Side-chain replacements in a minibinder against a haloarchaeal NifU C-terminal domain protein

The starting design is a 94-residue minibinder that lays its first two helices against a largely helical surface of the target, the NIF system FeS cluster assembly NifU C-terminal domain-containing protein from Halobacteriaceae. All structures and binding effects described here are computational predictions, not measurements.

Target sequence: MSADNSERPTGDVDPERDLTERVETFLARNFPQIQLHGGTAGVEGVDAESGEVWLALGGACSGCGISPMTVGAIQSRLPQEVPEISTVHVDAGGTGGHF

Starting binder sequence: SNSLAAFLASFYKDFRDIKKVLEAEEDEEEILEKFKFFALNFVEVAGDKMSAEEMERLLLDVIENELSKIFSEDLVEKFRKIVKEVIEEWKKKQ

The predicted pose of the binder on its target:
């Protein structure tokens, strides 16, 4: 049993890897302040067929670096900039919850 | 309401963070782009909480009270133009 289905070494773009890279680019361009707090903005997962993405937004001080306005802006703007994405789930850490 | 006050606190926290990013940047085009994204992010969330005029006033207030003390008047005028563009484009989408 192998991870062959998660990699396509020949010819084709892996849709979930493509979407992940586009989401990461969006976050880096649009929210540079996340890095200011020693924070991370990472894609935990993507479902290209449903258009769902799961984001982990964290800081060196758990829960203190990412504002509700930032979370809301990501959830509103990401589908506008990456149209394949319809639903953005955010785990901002610190509070132990998901949005 | 309490909800609006909490939102405004979030706005000023995010502005304070963006201000530090802008202060560290030397490239004028990057400064303008990062400010534009801050303004775009703000109106996308604020638009169901306040009027376009209130959003514009908040954005202009941080330019006049904070950014004007750091950046040249030429750049400050470009920030003001960005605010006008962002608000106008938001209104068109309504």
């Amino acid at each position: 049993m192998s991870a062959d289905n998660s990699e396509r070494p020949t010819g084709d773009v892996d849709p979930e890897r493509d979407l992940t890279e586009r989401v990461e680019t969006f976050l880096a361009r649009n929210f540079p302040q996340i890095q200011l707090h020693g924070g991370t903005a990472g894609v935990e997962g993507v479902d290209a067929e449903s258009g769902e993405v799961w984001l982990a937004l964290g800081g060196a001080c758990s829960g203190c670096g990412i504002s509700p306005m930032t979370v809301g802006a990501i959830q509103s703007r990401l589908p506008q900039e990456v149209p394949e994405i319809s639903t953005v789930h955010v785990d901002a850490g610190g509070t132990g919850g998901h949005f | 309401s309490n909800s609006l006050a909490a939102f405004l606190a979030s706005f000023y926290k995010d502005f304070r963070d963006i201000k530090k990013v802008l202060e560290a940047e030397e490239d004028e085009e990057e400064i303008l782009e990062k400010f534009k994204f801050f303004a775009l992010n703000f109106v996308e969330v604020a638009g169901d909480k306040m009027s376009a005029e209130e959003m514009e006033r908040l954005l202009l207030d941080v330019i006049e009270n904070e950014l004007s003390k750091i950046f040249s008047e030429d750049l400050v005028e470009k920030f003001r133009k960005i605010v006008k563009e962002v608000i106008e484009e938001w209104k068109k989408k309504q």

Binder helix 1 meets target M69 through F7, S10, F11 and D14, then runs past target P32, Q33, L36 and H37 with D17, I18, K20 and V21. On helix 2, F37 rests against target R29 and N30, while L40, N41, F42, E44 and V45 face the target stretch from M69 to Q80. Each mutant is made from and compared with the baseline, the best design up to that point. Replacements are always in the binder.

With I18W, the binder may well bind the target more avidly. The isoleucine on helix 1 touches only target Q33, whereas tryptophan covers P32 as well. A broad aromatic ring is a good partner for proline, and this probably outweighs the loss of the hydrogen bond from binder S10 to target S67. This mutant becomes the baseline.

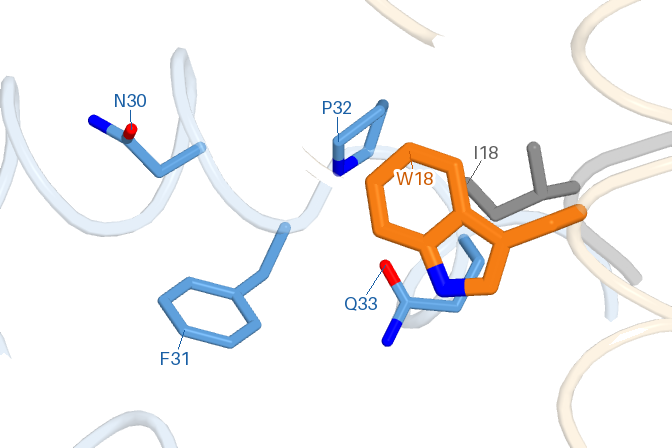
I18W beside target N30, F31, P32 and Q33, with the old side chain in gray, the new one in orange and target residues in blue. In every panel, a dashed line is a polar contact in that particular model; the text goes by what most predictions agree on, which may be fewer bonds.

With K20D, predicted binding stays about where it is. The lysine lies against target L36, while aspartate turns to H37, packing against it and forming a hydrogen bond. Binder D17 meanwhile gives up its own bond to H37 and its contact with L36, so the change looks like an even trade. The baseline is unchanged.

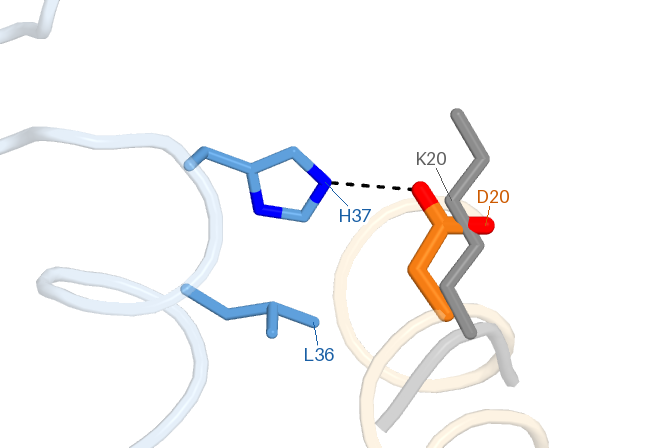
K20D with target L36 and H37.

In silico, F37Q+N41Q should lower affinity sharply. On helix 2, Q37 only grazes the target surface at R29 and N30 that phenylalanine covers. Q41 keeps the hydrogen bond to the target N30 backbone but bonds to Q33 in place of R77, and the salt bridge from binder E33 to target R29 disappears. New helix 1 contacts with target G65, S67 and P68 evidently do not compensate. Either replacement could be responsible, and neither is kept.

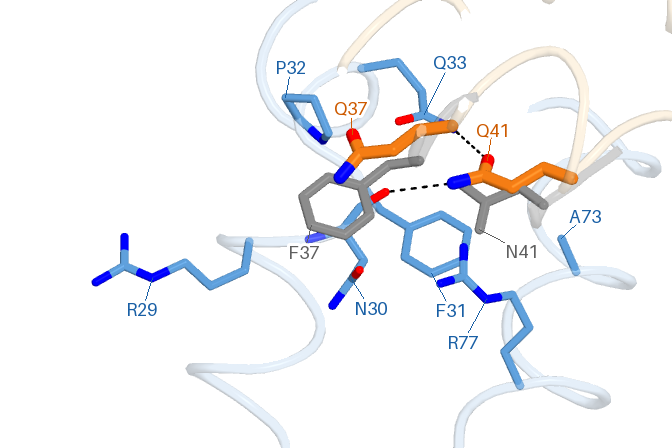
F37Q+N41Q with target R29, N30, F31, Q33, A73 and R77.

Consider K20D+F37I, which is predicted to improve binding. D20 again takes over the bond to target H37 from binder D17. I37 packs against target N30 without reaching R29, and binder W18 gains a contact with N30 and a hydrogen bond to Q33. Since K20D alone is neutral, the gain points to F37I, at least alongside D20, perhaps because the smaller side chain lets the tryptophan settle more closely. Both replacements enter the baseline.

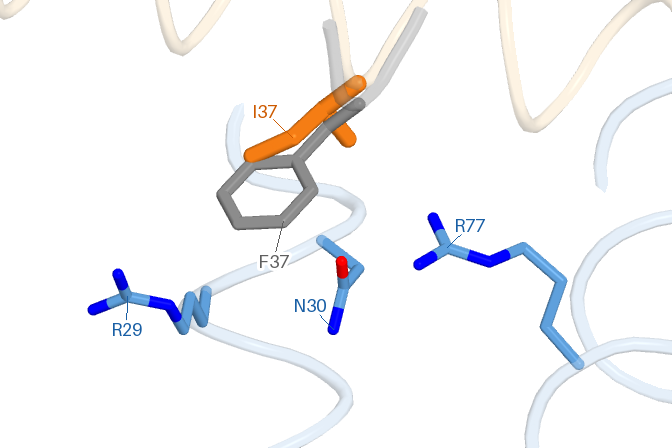
F37I with target R29, N30 and R77.

Relative to the baseline, D14R+E44Y seems to disfavor complex formation strongly in the model. In the baseline, D14 hydrogen-bonds to target S67 and T70, and E44 to S76 and Q80. The mutant cannot be placed on the target with confidence, so its contacts are unknown. Exchanging two carboxylates for bulky groups plausibly disrupts polar anchors on both helices, but the two effects cannot be separated. The pair is discarded.

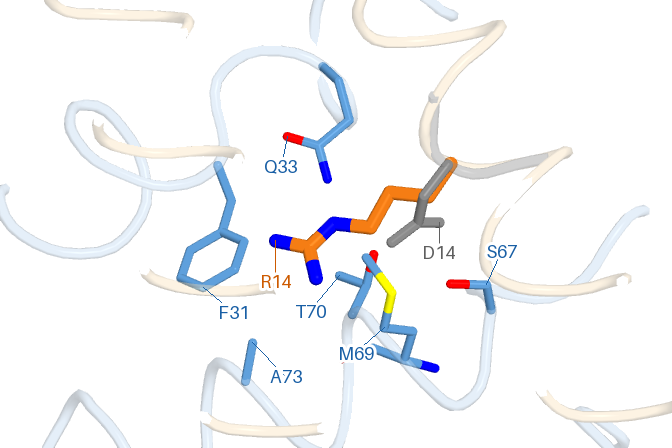
D14R, with the mutant laid onto the earlier design's pose, near target Q33, S67, M69 and T70.

If S3W is made, the binder is expected to bind about equally well. Neither serine nor tryptophan at this early position in helix 1 holds a steady contact with the target. The hydrogen bond from binder W18 to target Q33 is lost, which suggests that it contributes little by itself. S3 is retained.

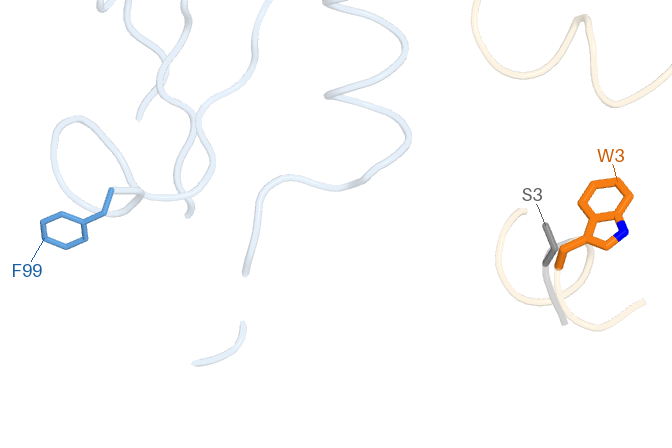
S3W with target F99.

With N41D, the modelled binder may well bind far less avidly. Aspartate still packs against target F31 and A73 and now forms a salt bridge with R77, but the hydrogen bond to the N30 backbone is gone, as is the bond from binder W18 to Q33. An asparagine amide can donate to a backbone carbonyl, whereas a carboxylate cannot. A charge in this partly nonpolar spot, without that bond, probably costs more than the salt bridge returns. N41 stays.

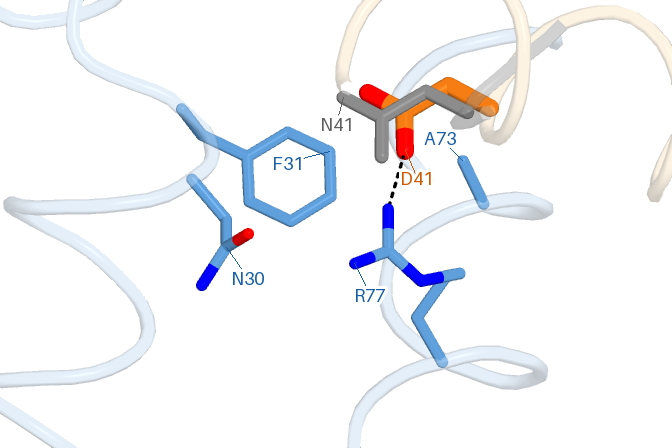
N41D with target N30, F31, A73 and R77.

Making K49I leaves predicted binding roughly level. The lysine on helix 2 has no stable partner on the target, while isoleucine reaches F99, the target's terminal residue. A salt bridge also appears between binder E30 and target R29. These contacts may be too exposed or mobile to matter, and the replacement is not adopted.

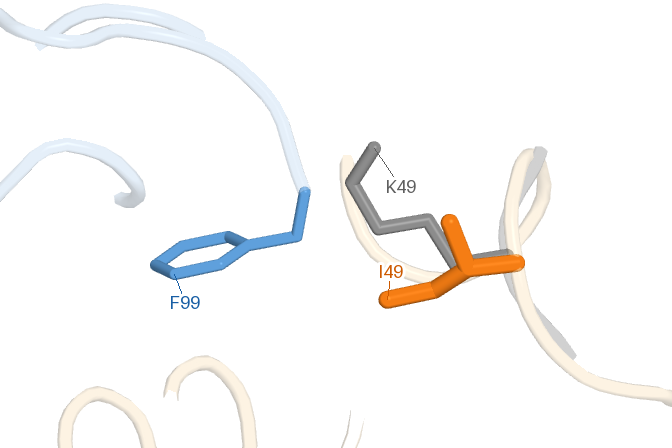
K49I with target F99.

In silico, F7V should not appreciably alter affinity. Phenylalanine on helix 1 packs against target M69, and the shorter valine makes no lasting target contact. That contact appears dispensable, perhaps because binder F11, F42 and others still surround the methionine. The baseline keeps F7.

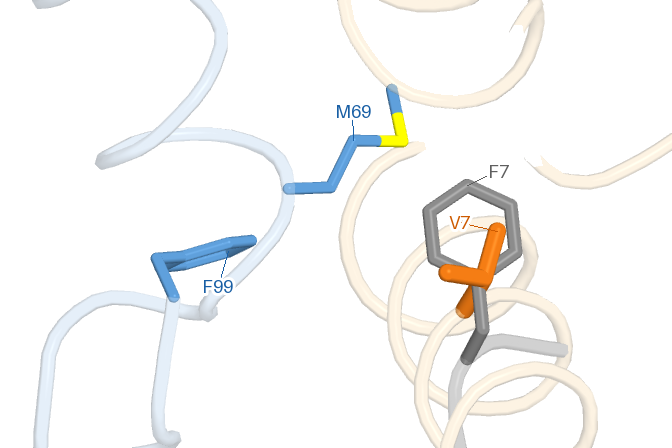
F7V with target M69 and F99.

F7A tends to worsen binding in the predictions. Alanine also fails to reach target M69, although binder F38 now touches it. Because valine loses the same contact without penalty, the contacts do not explain the difference. Some nonpolar bulk may be needed here to support neighboring binder side chains. F7A is set aside.

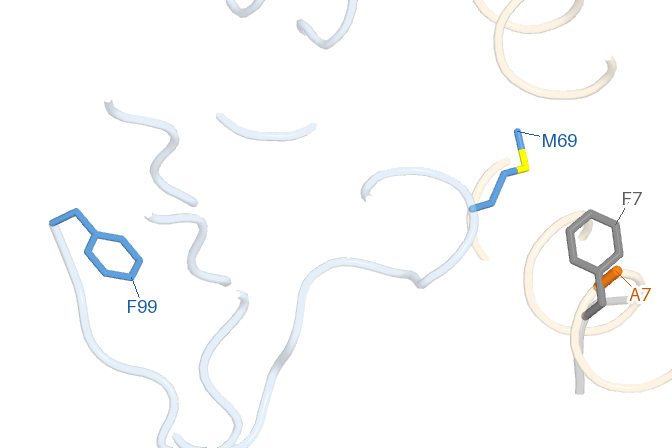
F7A with target M69 and F99.

Relative to the baseline, L40I seems to favor the modelled complex. In this baseline the helix 2 leucine only brushes target R77, whereas isoleucine packs against it, and K93 on binder helix 4 gains a hydrogen bond to target Q80. Branching close to the backbone may put nonpolar surface where the aliphatic part of the arginine can rest on it. L40I is carried forward.

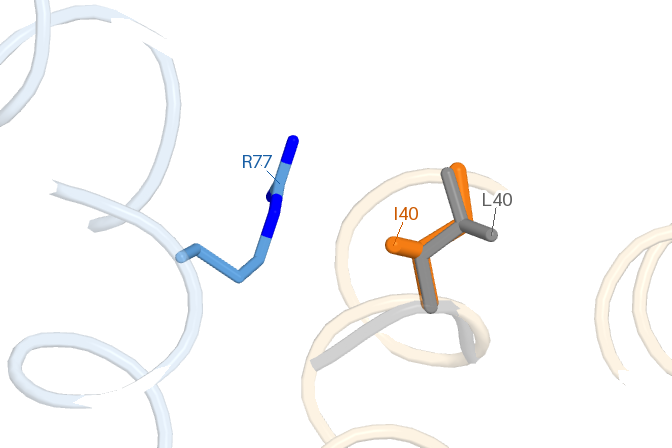
L40I with target R77.

If I40M is made, the binder is predicted to bind worse. Methionine, like the earlier leucine, makes only glancing contact with target R77. All three residues are nonpolar and similar in size, so shape is the likely reason that isoleucine fares better. I40 remains.

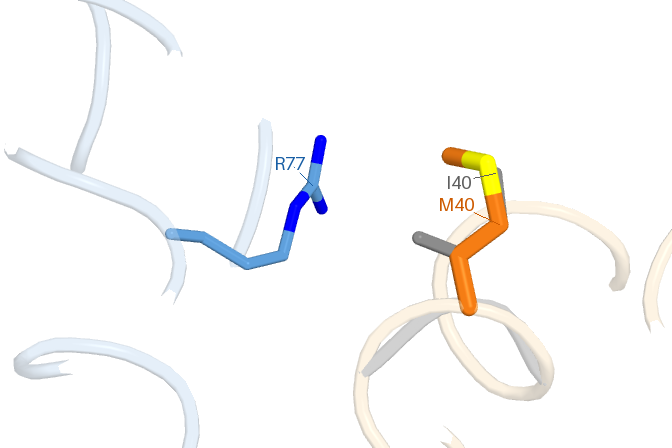
I40M with target R77.

With E44K, computed binding may well be much weaker. Lysine still lies against target R77 and hydrogen-bonds to Q80, but the bond to S76 is lost, along with that from binder K93 to Q80. The reversal also puts a positive charge beside the arginine, where a carboxylate is complementary, and repulsion probably adds to the penalty. E44 is retained.

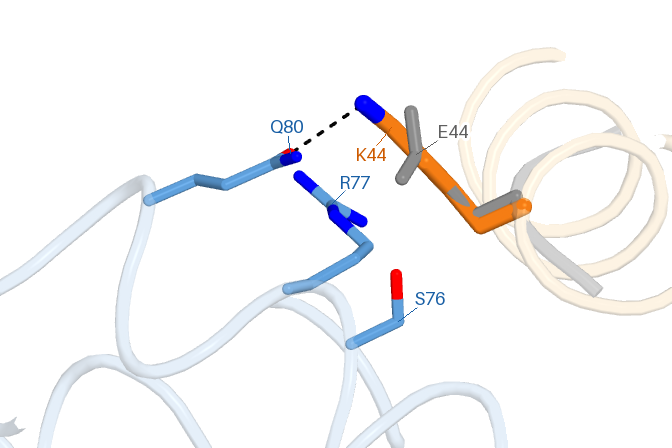
E44K with target S76, R77 and Q80.

Making D14T leaves expected binding essentially in place. Threonine keeps the hydrogen bond to target S67 and the packing on M69 but loses the bond to T70. New contacts from binder S10 to target P68 and binder F38 to M69 may offset this. A negative charge thus seems unnecessary here, though the baseline keeps D14.

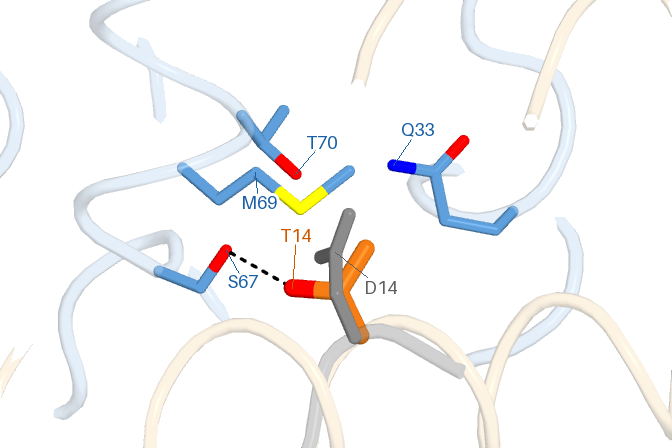
D14T with target Q33, S67, M69 and T70.

In silico, F11I should lower affinity. Isoleucine still touches target M69, but binder F7 no longer does, and a salt bridge regained between binder E33 and target R29 does not make up the deficit. Given the tolerance of F7V, the likelier cause is the missing ring at position 11, since aromatic faces pack well against methionine. F11 stays.

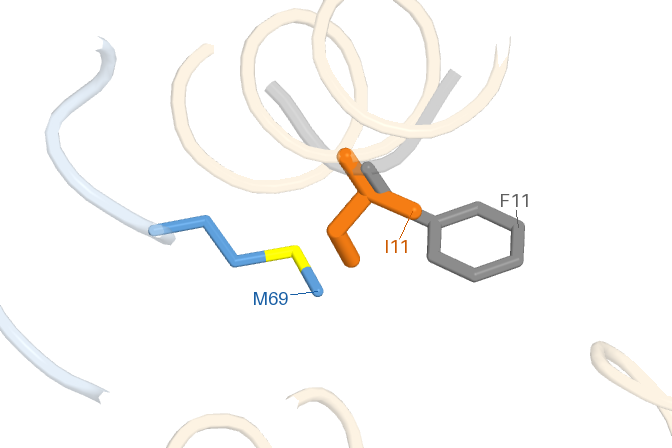
F11I with target M69.

Consider I37L, which is predicted to worsen binding. Leucine packs against target N30 just as isoleucine does, but binder W18 loses its N30 contact and Q33 hydrogen bond, and binder K93 loses its bond to Q80. A new contact between binder S10 and target P68 does not appear to compensate. The branching at position 37 probably matters through its effect on the neighboring tryptophan. I37 is kept.

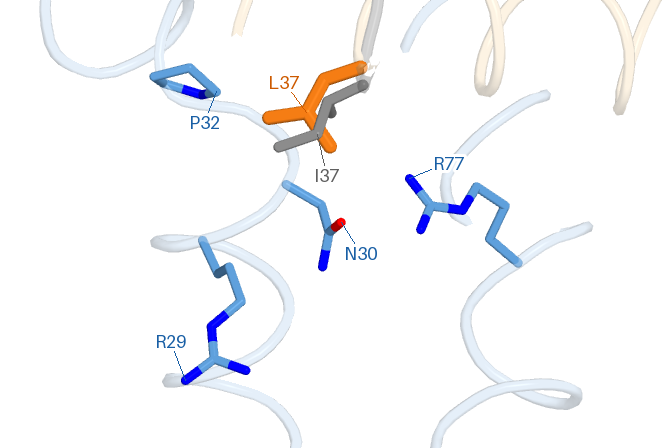
I37L with target R29, N30, P32 and R77.

The best design overall is I18W+K20D+F37I+L40I, which has a confidently modelled interface and is predicted to bind far better than the starting design.

Final binder sequence: SNSLAAFLASFYKDFRDWKDVLEAEEDEEEILEKFKIFAINFVEVAGDKMSAEEMERLLLDVIENELSKIFSEDLVEKFRKIVKEVIEEWKKKQ

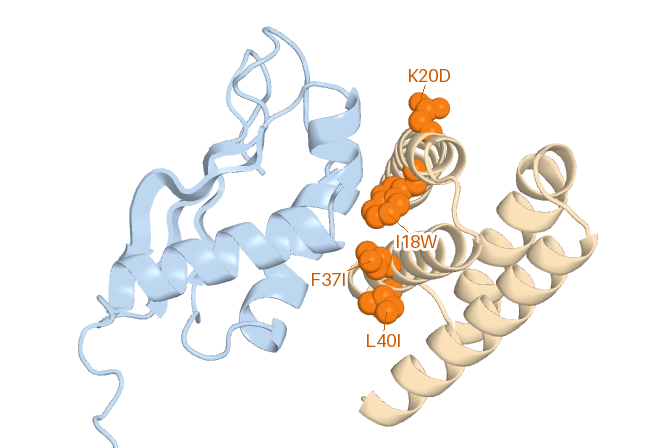
The whole final complex, with the target in pale blue, the binder in pale orange and the side chains that differ from the start as orange spheres.

The predictions favor closely fitted nonpolar side chains around a few polar anchors. Binder position 18 does better with tryptophan over target N30, P32 and Q33, and position 11 with phenylalanine against M69. Isoleucine is preferred at 37, against target N30, and at 40, against R77, where even similar nonpolar residues fare worse. The polar anchors are binder N41, whose neutral amide links the target N30 backbone and R77, and binder E44, whose carboxylate bonds to target S76 and Q80.

Elsewhere the models are more permissive. Binder position 14 accepts aspartate or threonine facing target S67, position 20 lysine or aspartate, and position 7 phenylalanine or valine, while added hydrophobic groups at 3 and 49 bring no clear gain. The predictions argue against alanine at 7, a negative charge at 41, a positive charge at 44, and the combinations F37Q+N41Q and D14R+E44Y.